# Designing a nanobody against a MOSC domain-containing protein

The starting design is a nanobody that sits against a helical patch of its target, a MOSC domain-containing protein from Eubacteriales. Binder M33, F37, F47, I100 and F107 gather around target F50, while binder F47 and Y60 meet target F53. Binder D32 forms a salt bridge with target K54, and CDR3 runs along the target loop bearing K89, K90 and H92.

Target sequence: MWIVQGISKKKDDVWKNHQEIFLQTSKDENISLITSKGYDSLTQDIIKGFCHFKFKANFVIKGIDLEKITINTLLTIGDAVIKITEIEKKCHQQCPAFTKNHSCTLGQQIFFGKVVQEGLVKKGAKVNI

Starting nanobody: EVQLQASGGGFVQPGGSLRLSCAASGSISSLDMVGWFRQAPGKEREFVSAILGDRSGSSYYADSVKGRFTISRDNSKNTVYLQMNSLRAEDTATYYCAPIQDDGGFFVIKYWGQGTQVTVSS

The predicted pose of the binder on its target:
């Protein structure tokens, strides 16, 4: 079962956590999403790279099976629908998270979409395809 | 598309200092990040430092240069700087600066400019 574990949005150059947000088709064209595994990696990895420096997630999704997600997948999240626009990005080999004996998997946990159906999303909401 | 060009390299003795410049063809604040990288002969190009383009201006460093190198920017001159102190022989390399940009949610470097040579030798 796939669940919204966390919600954040940037306001006044500061990212703030929310219990809920309302997604709008005209304003929410680049929603950032990350798996719970990826979120743990963002905060806990010892070897950090570009994503660790700058990436911020609007949604943390627990339990999601990324093998079922492709570009143009329609993801129902609470009352809203997001069309997936980017998945499984290959990081540049000059990223500091790529060391001689280490490969970064964080980029595989990050995906993006745009809102195609407006709606309210609460922490704990179900996520479906 | 903003182009970046590194300059200011030279010869310096161990323990010395040098300041590199990274001149941009446009506004630094329009970039996600600017990074410094270096490549010694026979080695892979490696990350040195990065600074965010946004208002925070947060900066990051490779472990090998922390405490010795400082990245900074001057938006009025569209320039990013790398102040290198306590230089060591292992800092000898060609240094490059490059934009690190969000492309579909992942940060990539699409273009490299010409580098500037830093040689640390007695």
């Amino acid at each position: 079962m796939w669940i919204v574990q966390g919600i954040s949005k940037k306001k006044d150059d500061v990212w703030k956590n929310h219990q809920e947000i309302f997604l709008q088709t005209s304003k929410d064209e680049n929603i950032s999403l990350i798996t719970s595994k990826g979120y743990d990696s963002l905060t806990q990895d010892i070897i950090k790279g570009f994503c660790h420096f700058k990436f911020k997630a609007n949604f943390v999704i627990k339990g999601i099976d990324l093998e079922k997600i492709t570009i143009n997948t329609l993801l129902t999240i609470g009352d809203a629908v997001i069309k997936i626009t980017e998945i499984e990005k290959k990081c540049h080999q000059q990223c500091p998270a790529f060391t001689k004996n280490h490969s970064c998997t964080l980029g595989q946990q990050i995906f993006f979409g745009k809102v195609v159906q407006e709606g309210l999303v609460k922490k704990g909401a179900k996520v479906n395809i | 598309e903003v182009q970046l060009q590194a300059s200011g390299g030279g010869f310096v003795q161990p323990g010395g200092s040098l300041r590199l410049s990274c001149a941009a063809s446009g506004s630094i604040s329009s970039l996600d990040m600017v990074g410094w990288f270096r490549q010694a002969p026979g080695k892979e190009r490696e990350f040195v430092s990065a600074i965010l383009g946004d208002r925070s201006g947060s900066s990051y460093y490779a472990d090998s240069v922390k405490g010795r190198f400082t990245i900074s920017r001057d938006n009025s001159k569209n320039t990013v700087y790398l102040q290198m102190n306590s230089l060591r022989a292992e800092d000898t390399a060609t240094y490059y600066c490059a934009p690190i940009q969000d492309d579909g949610g992942f940060f990539v470097i699409k273009y490299w400019g010409q580098g500037t040579q830093v040689t640390v030798s007695s």

All structures and binding effects here are computed and would need confirming by experiment. Numbering is sequential along each chain, with no antibody scheme. Each step mutates the parent sequence, the best binder so far.

## Step 1: I to N at position 100

With I to N at position 100, predicted binding deteriorates sharply versus the parent sequence. This CDR3 isoleucine rests against target F50, and a polar amide probably suits that ring poorly. The variant cannot be placed reliably.

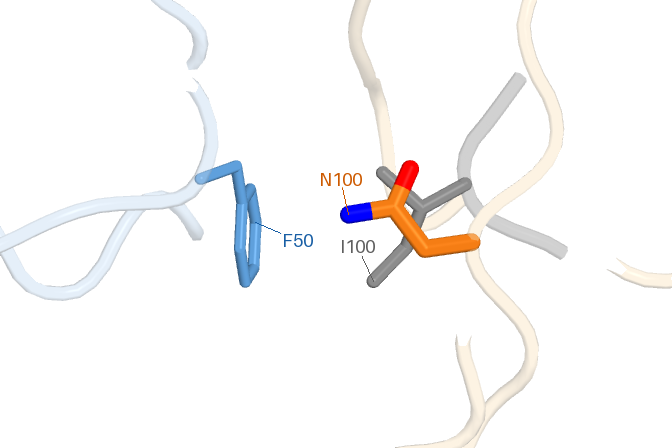
I to N at position 100 beside target F50, with the old side chain gray, the new one orange and target residues blue. These views use one predicted model apiece and draw its polar contacts as dashes; the discussion ignores those that don't recur across predictions.

## Step 2: M to F at position 33

For the binder carrying M to F at position 33, the modelled association is disfavored. The CDR1 methionine touches target F50, F53 and K54. A rigid ring may not fit where a flexible chain does, though the variant's pose is too uncertain to tell.

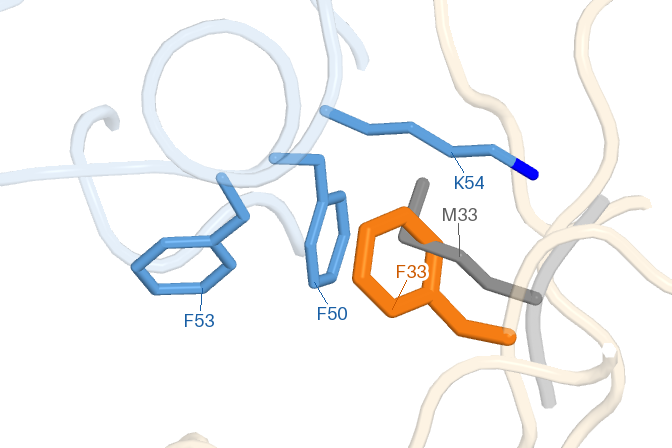
M to F at position 33, with target F50, F53 and K54.

## Step 3: F to L at position 107

Given F to L at position 107, the model would expect greatly diminished binding. The CDR3 phenylalanine lies against target F50, C51, K54 and F55, and no dependable pose emerges without it. Leucine is also hydrophobic, so the ring's size or flatness probably matters.

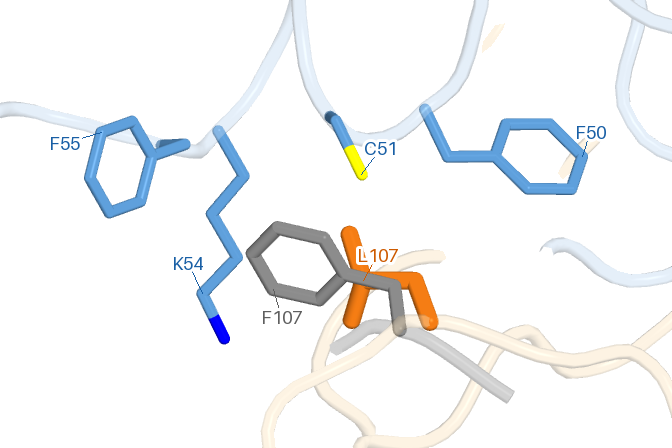
F to L at position 107, with target F50, C51, K54 and F55.

## Step 4: I to G at position 100

According to the structural model, I to G at position 100 greatly decreases binding. Glycine removes the side chain that meets target F50, plausibly leaving a cavity, and the binder's placement becomes uncertain.

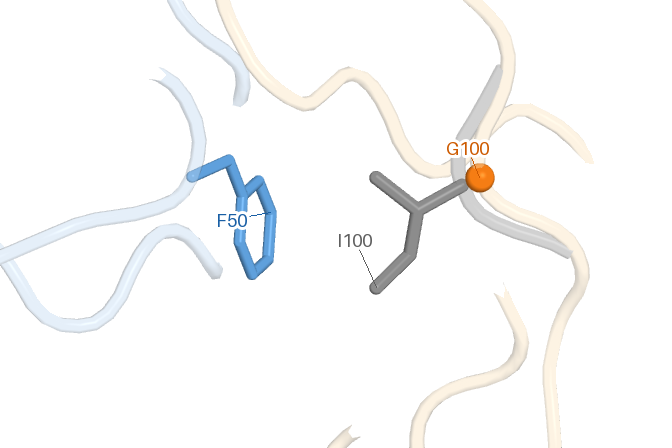
I to G at position 100 near target F50, with the variant laid onto the parent's pose.

## Step 5: G to N at position 105

With G to N at position 105, predicted binding improves greatly. The CDR3 glycine only grazes target F112. Asparagine lies against target F112 and E86, hydrogen bonds to E86, and pairs its backbone with that of target K90.

Binder G104 gains a backbone hydrogen bond to target K89, while binder I109 loses one to target H92. The amide seems to anchor the loop at a previously underused site. This variant becomes the parent sequence.

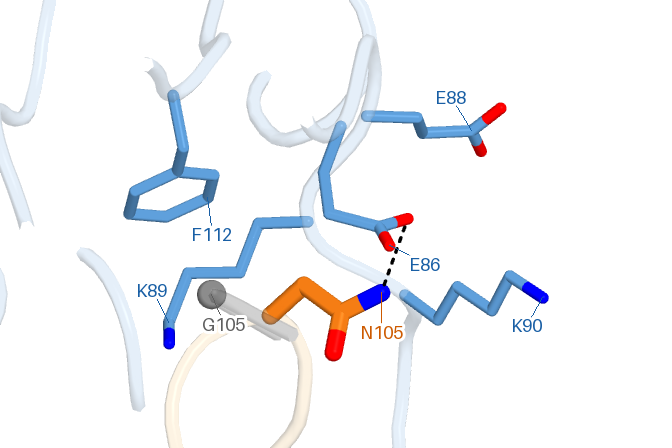
G to N at position 105, with target E86, E88, K89, K90 and F112.

## Step 6: D to T at position 32

For the binder carrying D to T at position 32, the modelled association is strongly disfavored. In CDR1, threonine still touches target K54 but lacks the charge for aspartate's salt bridge. Binder N105 also slips off target F112, so the cost may extend beyond the lost charge pair.

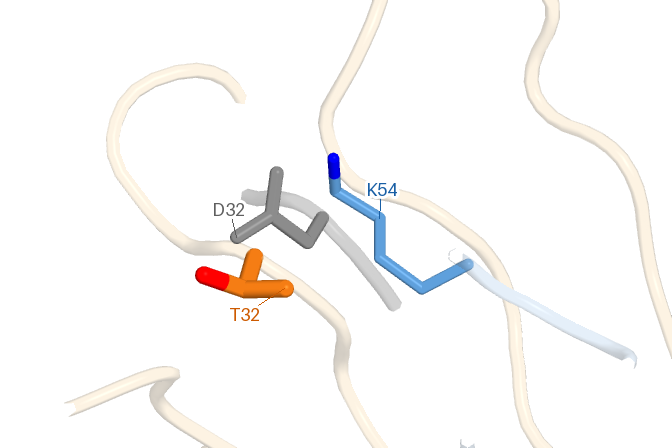
D to T at position 32, with target K54.

## Step 7: F to G at position 107

Given F to G at position 107, the model would expect much weaker binding. The ring's contacts with target F50, C51, K54 and K89 give way to a backbone hydrogen bond with target H92. Binder G104 and N105 also lose their hydrogen bonds to target K89, E86 and K90, suggesting that the ring holds the neighboring loop in position.

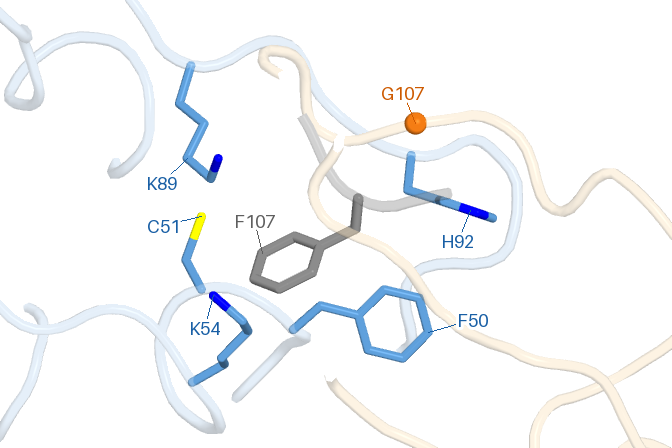
F to G at position 107, with target F50, C51, K54, K89 and H92.

## Step 8: I to M at position 100

According to the structural model, I to M at position 100 greatly decreases binding. Both residues touch target F50, so the contacts alone do not explain this. Isoleucine's compact, branched shape may fit better than a long, flexible chain.

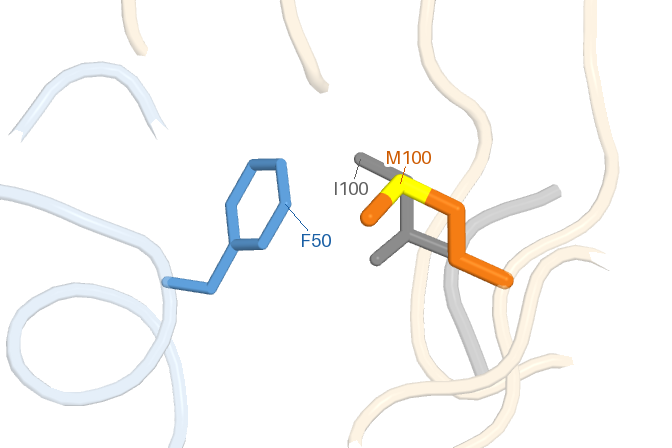
I to M at position 100, with target F50.

## Step 9: I to V at position 100

With I to V at position 100, predicted binding deteriorates. Valine keeps the branching and the contact with target F50, but binder M33 loses touch with target F53. Being one carbon smaller, valine may support the hydrophobic cluster less fully.

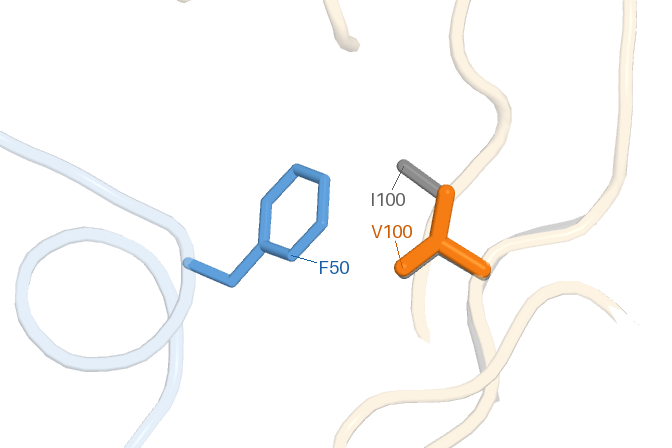
I to V at position 100, with target F50.

## Step 10: Positions 55, 102, 105 and 108

For the binder carrying R to I at position 55, D to E at 102, N to K at 105 and V to A at 108, the modelled association is disfavored.

In CDR2, position 55 loses its faint contact with target D12 and V14. In CDR3, E102 preserves a salt bridge to target K89, K105 trades a hydrogen bond to target E86 for a salt bridge, and position 108 still skims target H92. Binder D32 loses its bridge to target K54. No single mutation can be blamed.

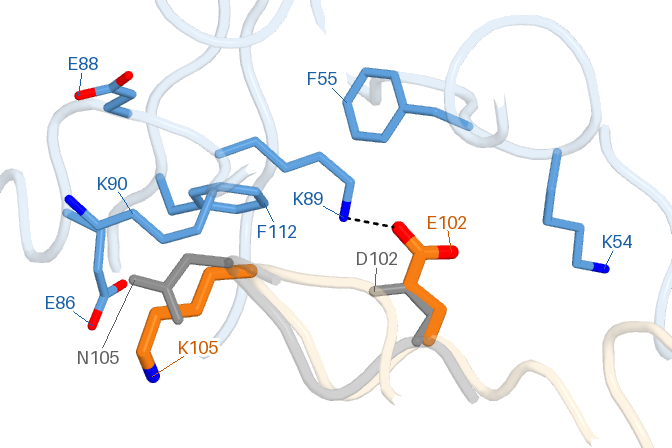
N to K at position 105 and D to E at 102, with target K54, F55, E86, E88, K89, K90 and F112.

## Step 11: V to T at position 108

Given V to T at position 108, the model would expect improved binding. Both residues only brush target H92, but binder D102 gains a salt bridge to target K54. Exchanging a methyl for a hydroxyl may help indirectly by adjusting CDR3. The mutation is carried forward.

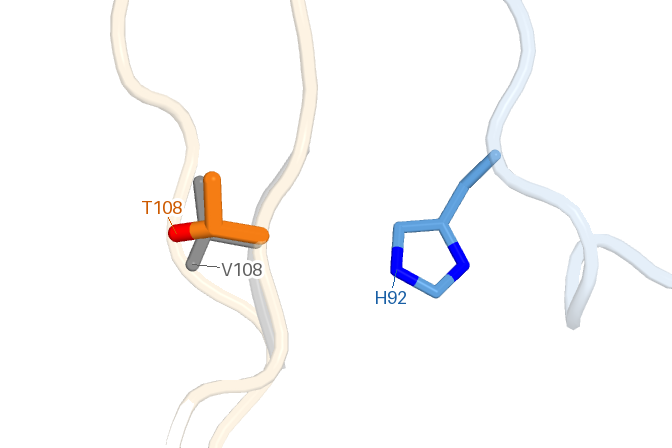
V to T at position 108, with target H92.

## Step 12: Positions 53, 105, 106 and 108

According to the structural model, combining G to M at position 53, N to R at 105, F to S at 106 and T to K at 108 decreases binding.

Binder R105 forms a salt bridge with target E86 but gives up asparagine's contact with target F112. Binder S106 meets target K90 more closely than phenylalanine does, K108 hardly reaches target H92, and M53 in CDR2 makes no lasting contact. Binder L52 gains contact with target F53, while binder D102 loses its bridge to target K54. These effects cannot be separated here.

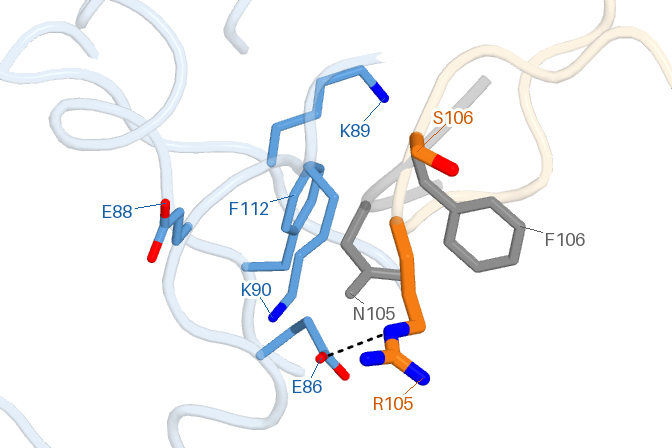
N to R at position 105 and F to S at 106, with target E86, E88, K89, K90 and F112.

## Step 13: Positions 58, 105, 106 and 108

With S to R at position 58, N to R at 105, F to S at 106 and T to K at 108, predicted binding deteriorates.

The CDR3 substitutions make the same contacts as in step 12, and position 58 in CDR2 stays clear of the target. Target K54 gains a salt bridge from binder D54 but loses those from binder D32 and D102. Binder G104 also loses its hydrogen bond to target K89. The repeated setback points toward the shared CDR3 mutations as a group.

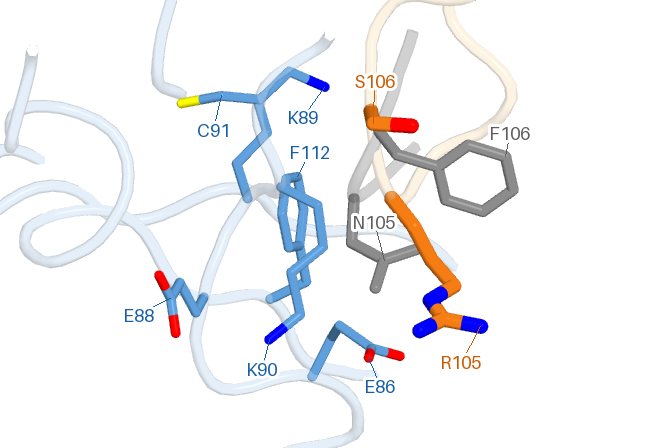
N to R at position 105 and F to S at 106, with target E86, E88, K89, K90, C91 and F112.

## Step 14: G to M at position 53

For the binder carrying G to M at position 53 alone, the modelled association is on par with the parent sequence, which is retained. Neither residue engages the target steadily, further implicating the CDR3 mutations in step 12. Binder D32 loses its bridge to target K54 without evident cost, so that bridge may not wholly explain step 6.

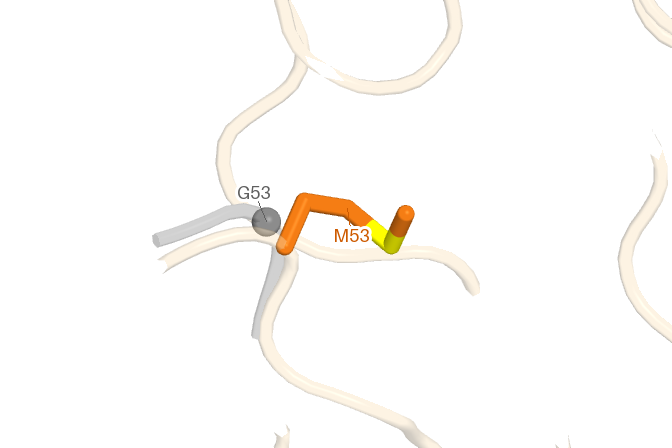
G to M at position 53, with no target residue close enough to be drawn.

## Step 15: I to F at position 100

Given I to F at position 100, the model would expect greatly diminished binding. The isoleucine's contact with target F50 gives way to an unreliable pose. A ring may be too bulky for a site that seems to select for shape as well as hydrophobicity.

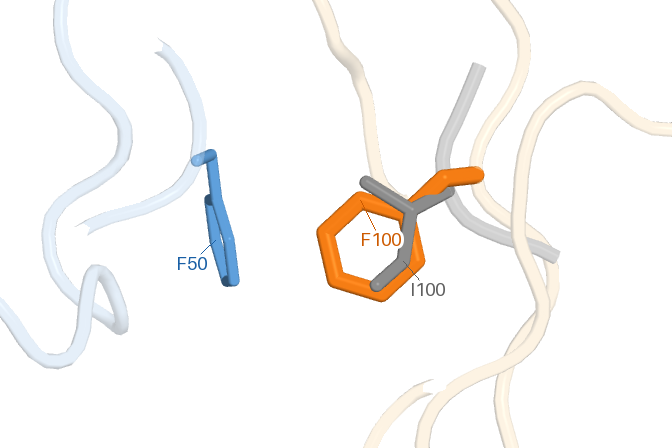
I to F at position 100, with target F50.

## Step 16: Positions 55, 58, 103 and 104

According to the structural model, combining R to S at position 55, S to R at 58, D to N at 103 and G to W at 104 increases binding.

In CDR3, W104 keeps the backbone hydrogen bond to target K89 and lays its broad ring against target N30 and F112. In CDR2, S55 keeps a backbone hydrogen bond to target D13 and adds one through its hydroxyl. Position 103 has no steady contact before or after, and binder R58 approaches target K56, a potentially repulsive pairing. The new ring contacts and hydrogen bond plausibly help, but neither is tested alone. All four mutations enter the parent sequence.

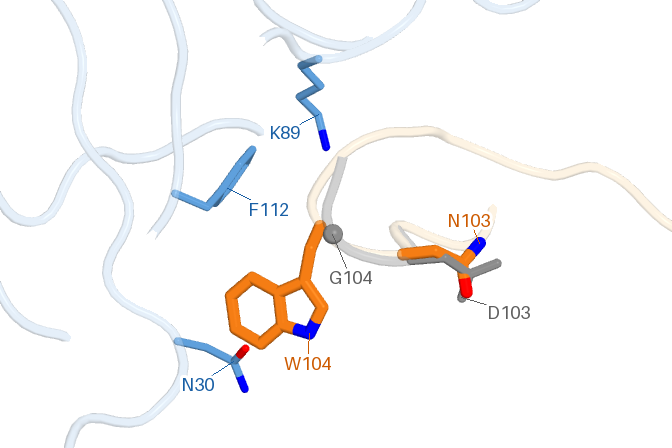
G to W at position 104 and D to N at 103, with target N30, K89 and F112.

## Step 17: F to M at position 107

With F to M at position 107, predicted binding deteriorates sharply. Methionine retains the contacts with target F50 and K89 but loses C51, K54 and H92, and binder I109 pulls away from target F50. Like leucine, it appears unable to fill the ring's space.

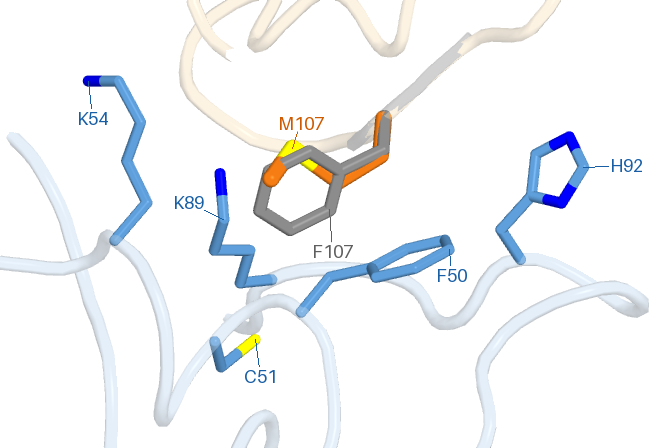
F to M at position 107, with target F50, C51, K54, K89 and H92.

## What the target wants from a binder

The best design comes from step 16. It has a confidently modelled interface and is predicted to bind far better than the start, carrying S55, R58, N103, W104, N105 and T108.

Final nanobody: EVQLQASGGGFVQPGGSLRLSCAASGSISSLDMVGWFRQAPGKEREFVSAILGDSSGRSYYADSVKGRFTISRDNSKNTVYLQMNSLRAEDTATYYCAPIQDNWNFFTIKYWGQGTQVTVSS

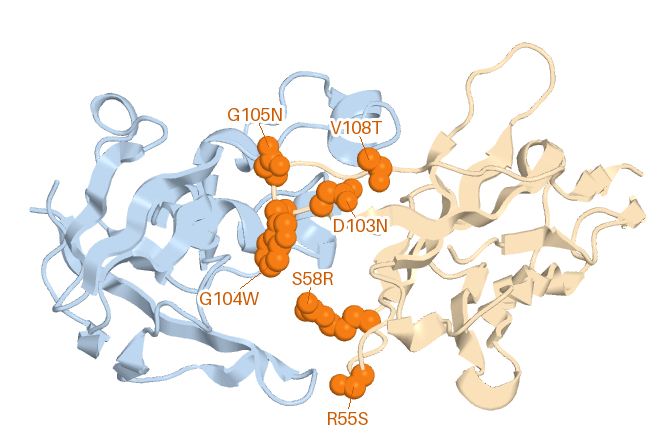
The final complex, with the target pale blue, the binder pale orange and side chains that differ from the start as orange spheres.

The predictions favor a closely fitted hydrophobic core around target F50 and F53: isoleucine at binder position 100, phenylalanine at 107 and methionine at 33, flanked by framework F37, F47 and Y60. Around this core they favor aspartates at 32 and 102 facing target K54, asparagine at 105 facing target E86 and F112, and threonine at 108. Tryptophan at 104 and serine at 55 are supported only as part of a combination.

The same predictions argue against resizing position 100 or making it polar, removing the ring at 107, adding one at 33, or replacing the aspartate at 32 with threonine. Long, positively charged residues at 105 appear only in combinations with weaker predicted binding, even though they form a salt bridge with target E86.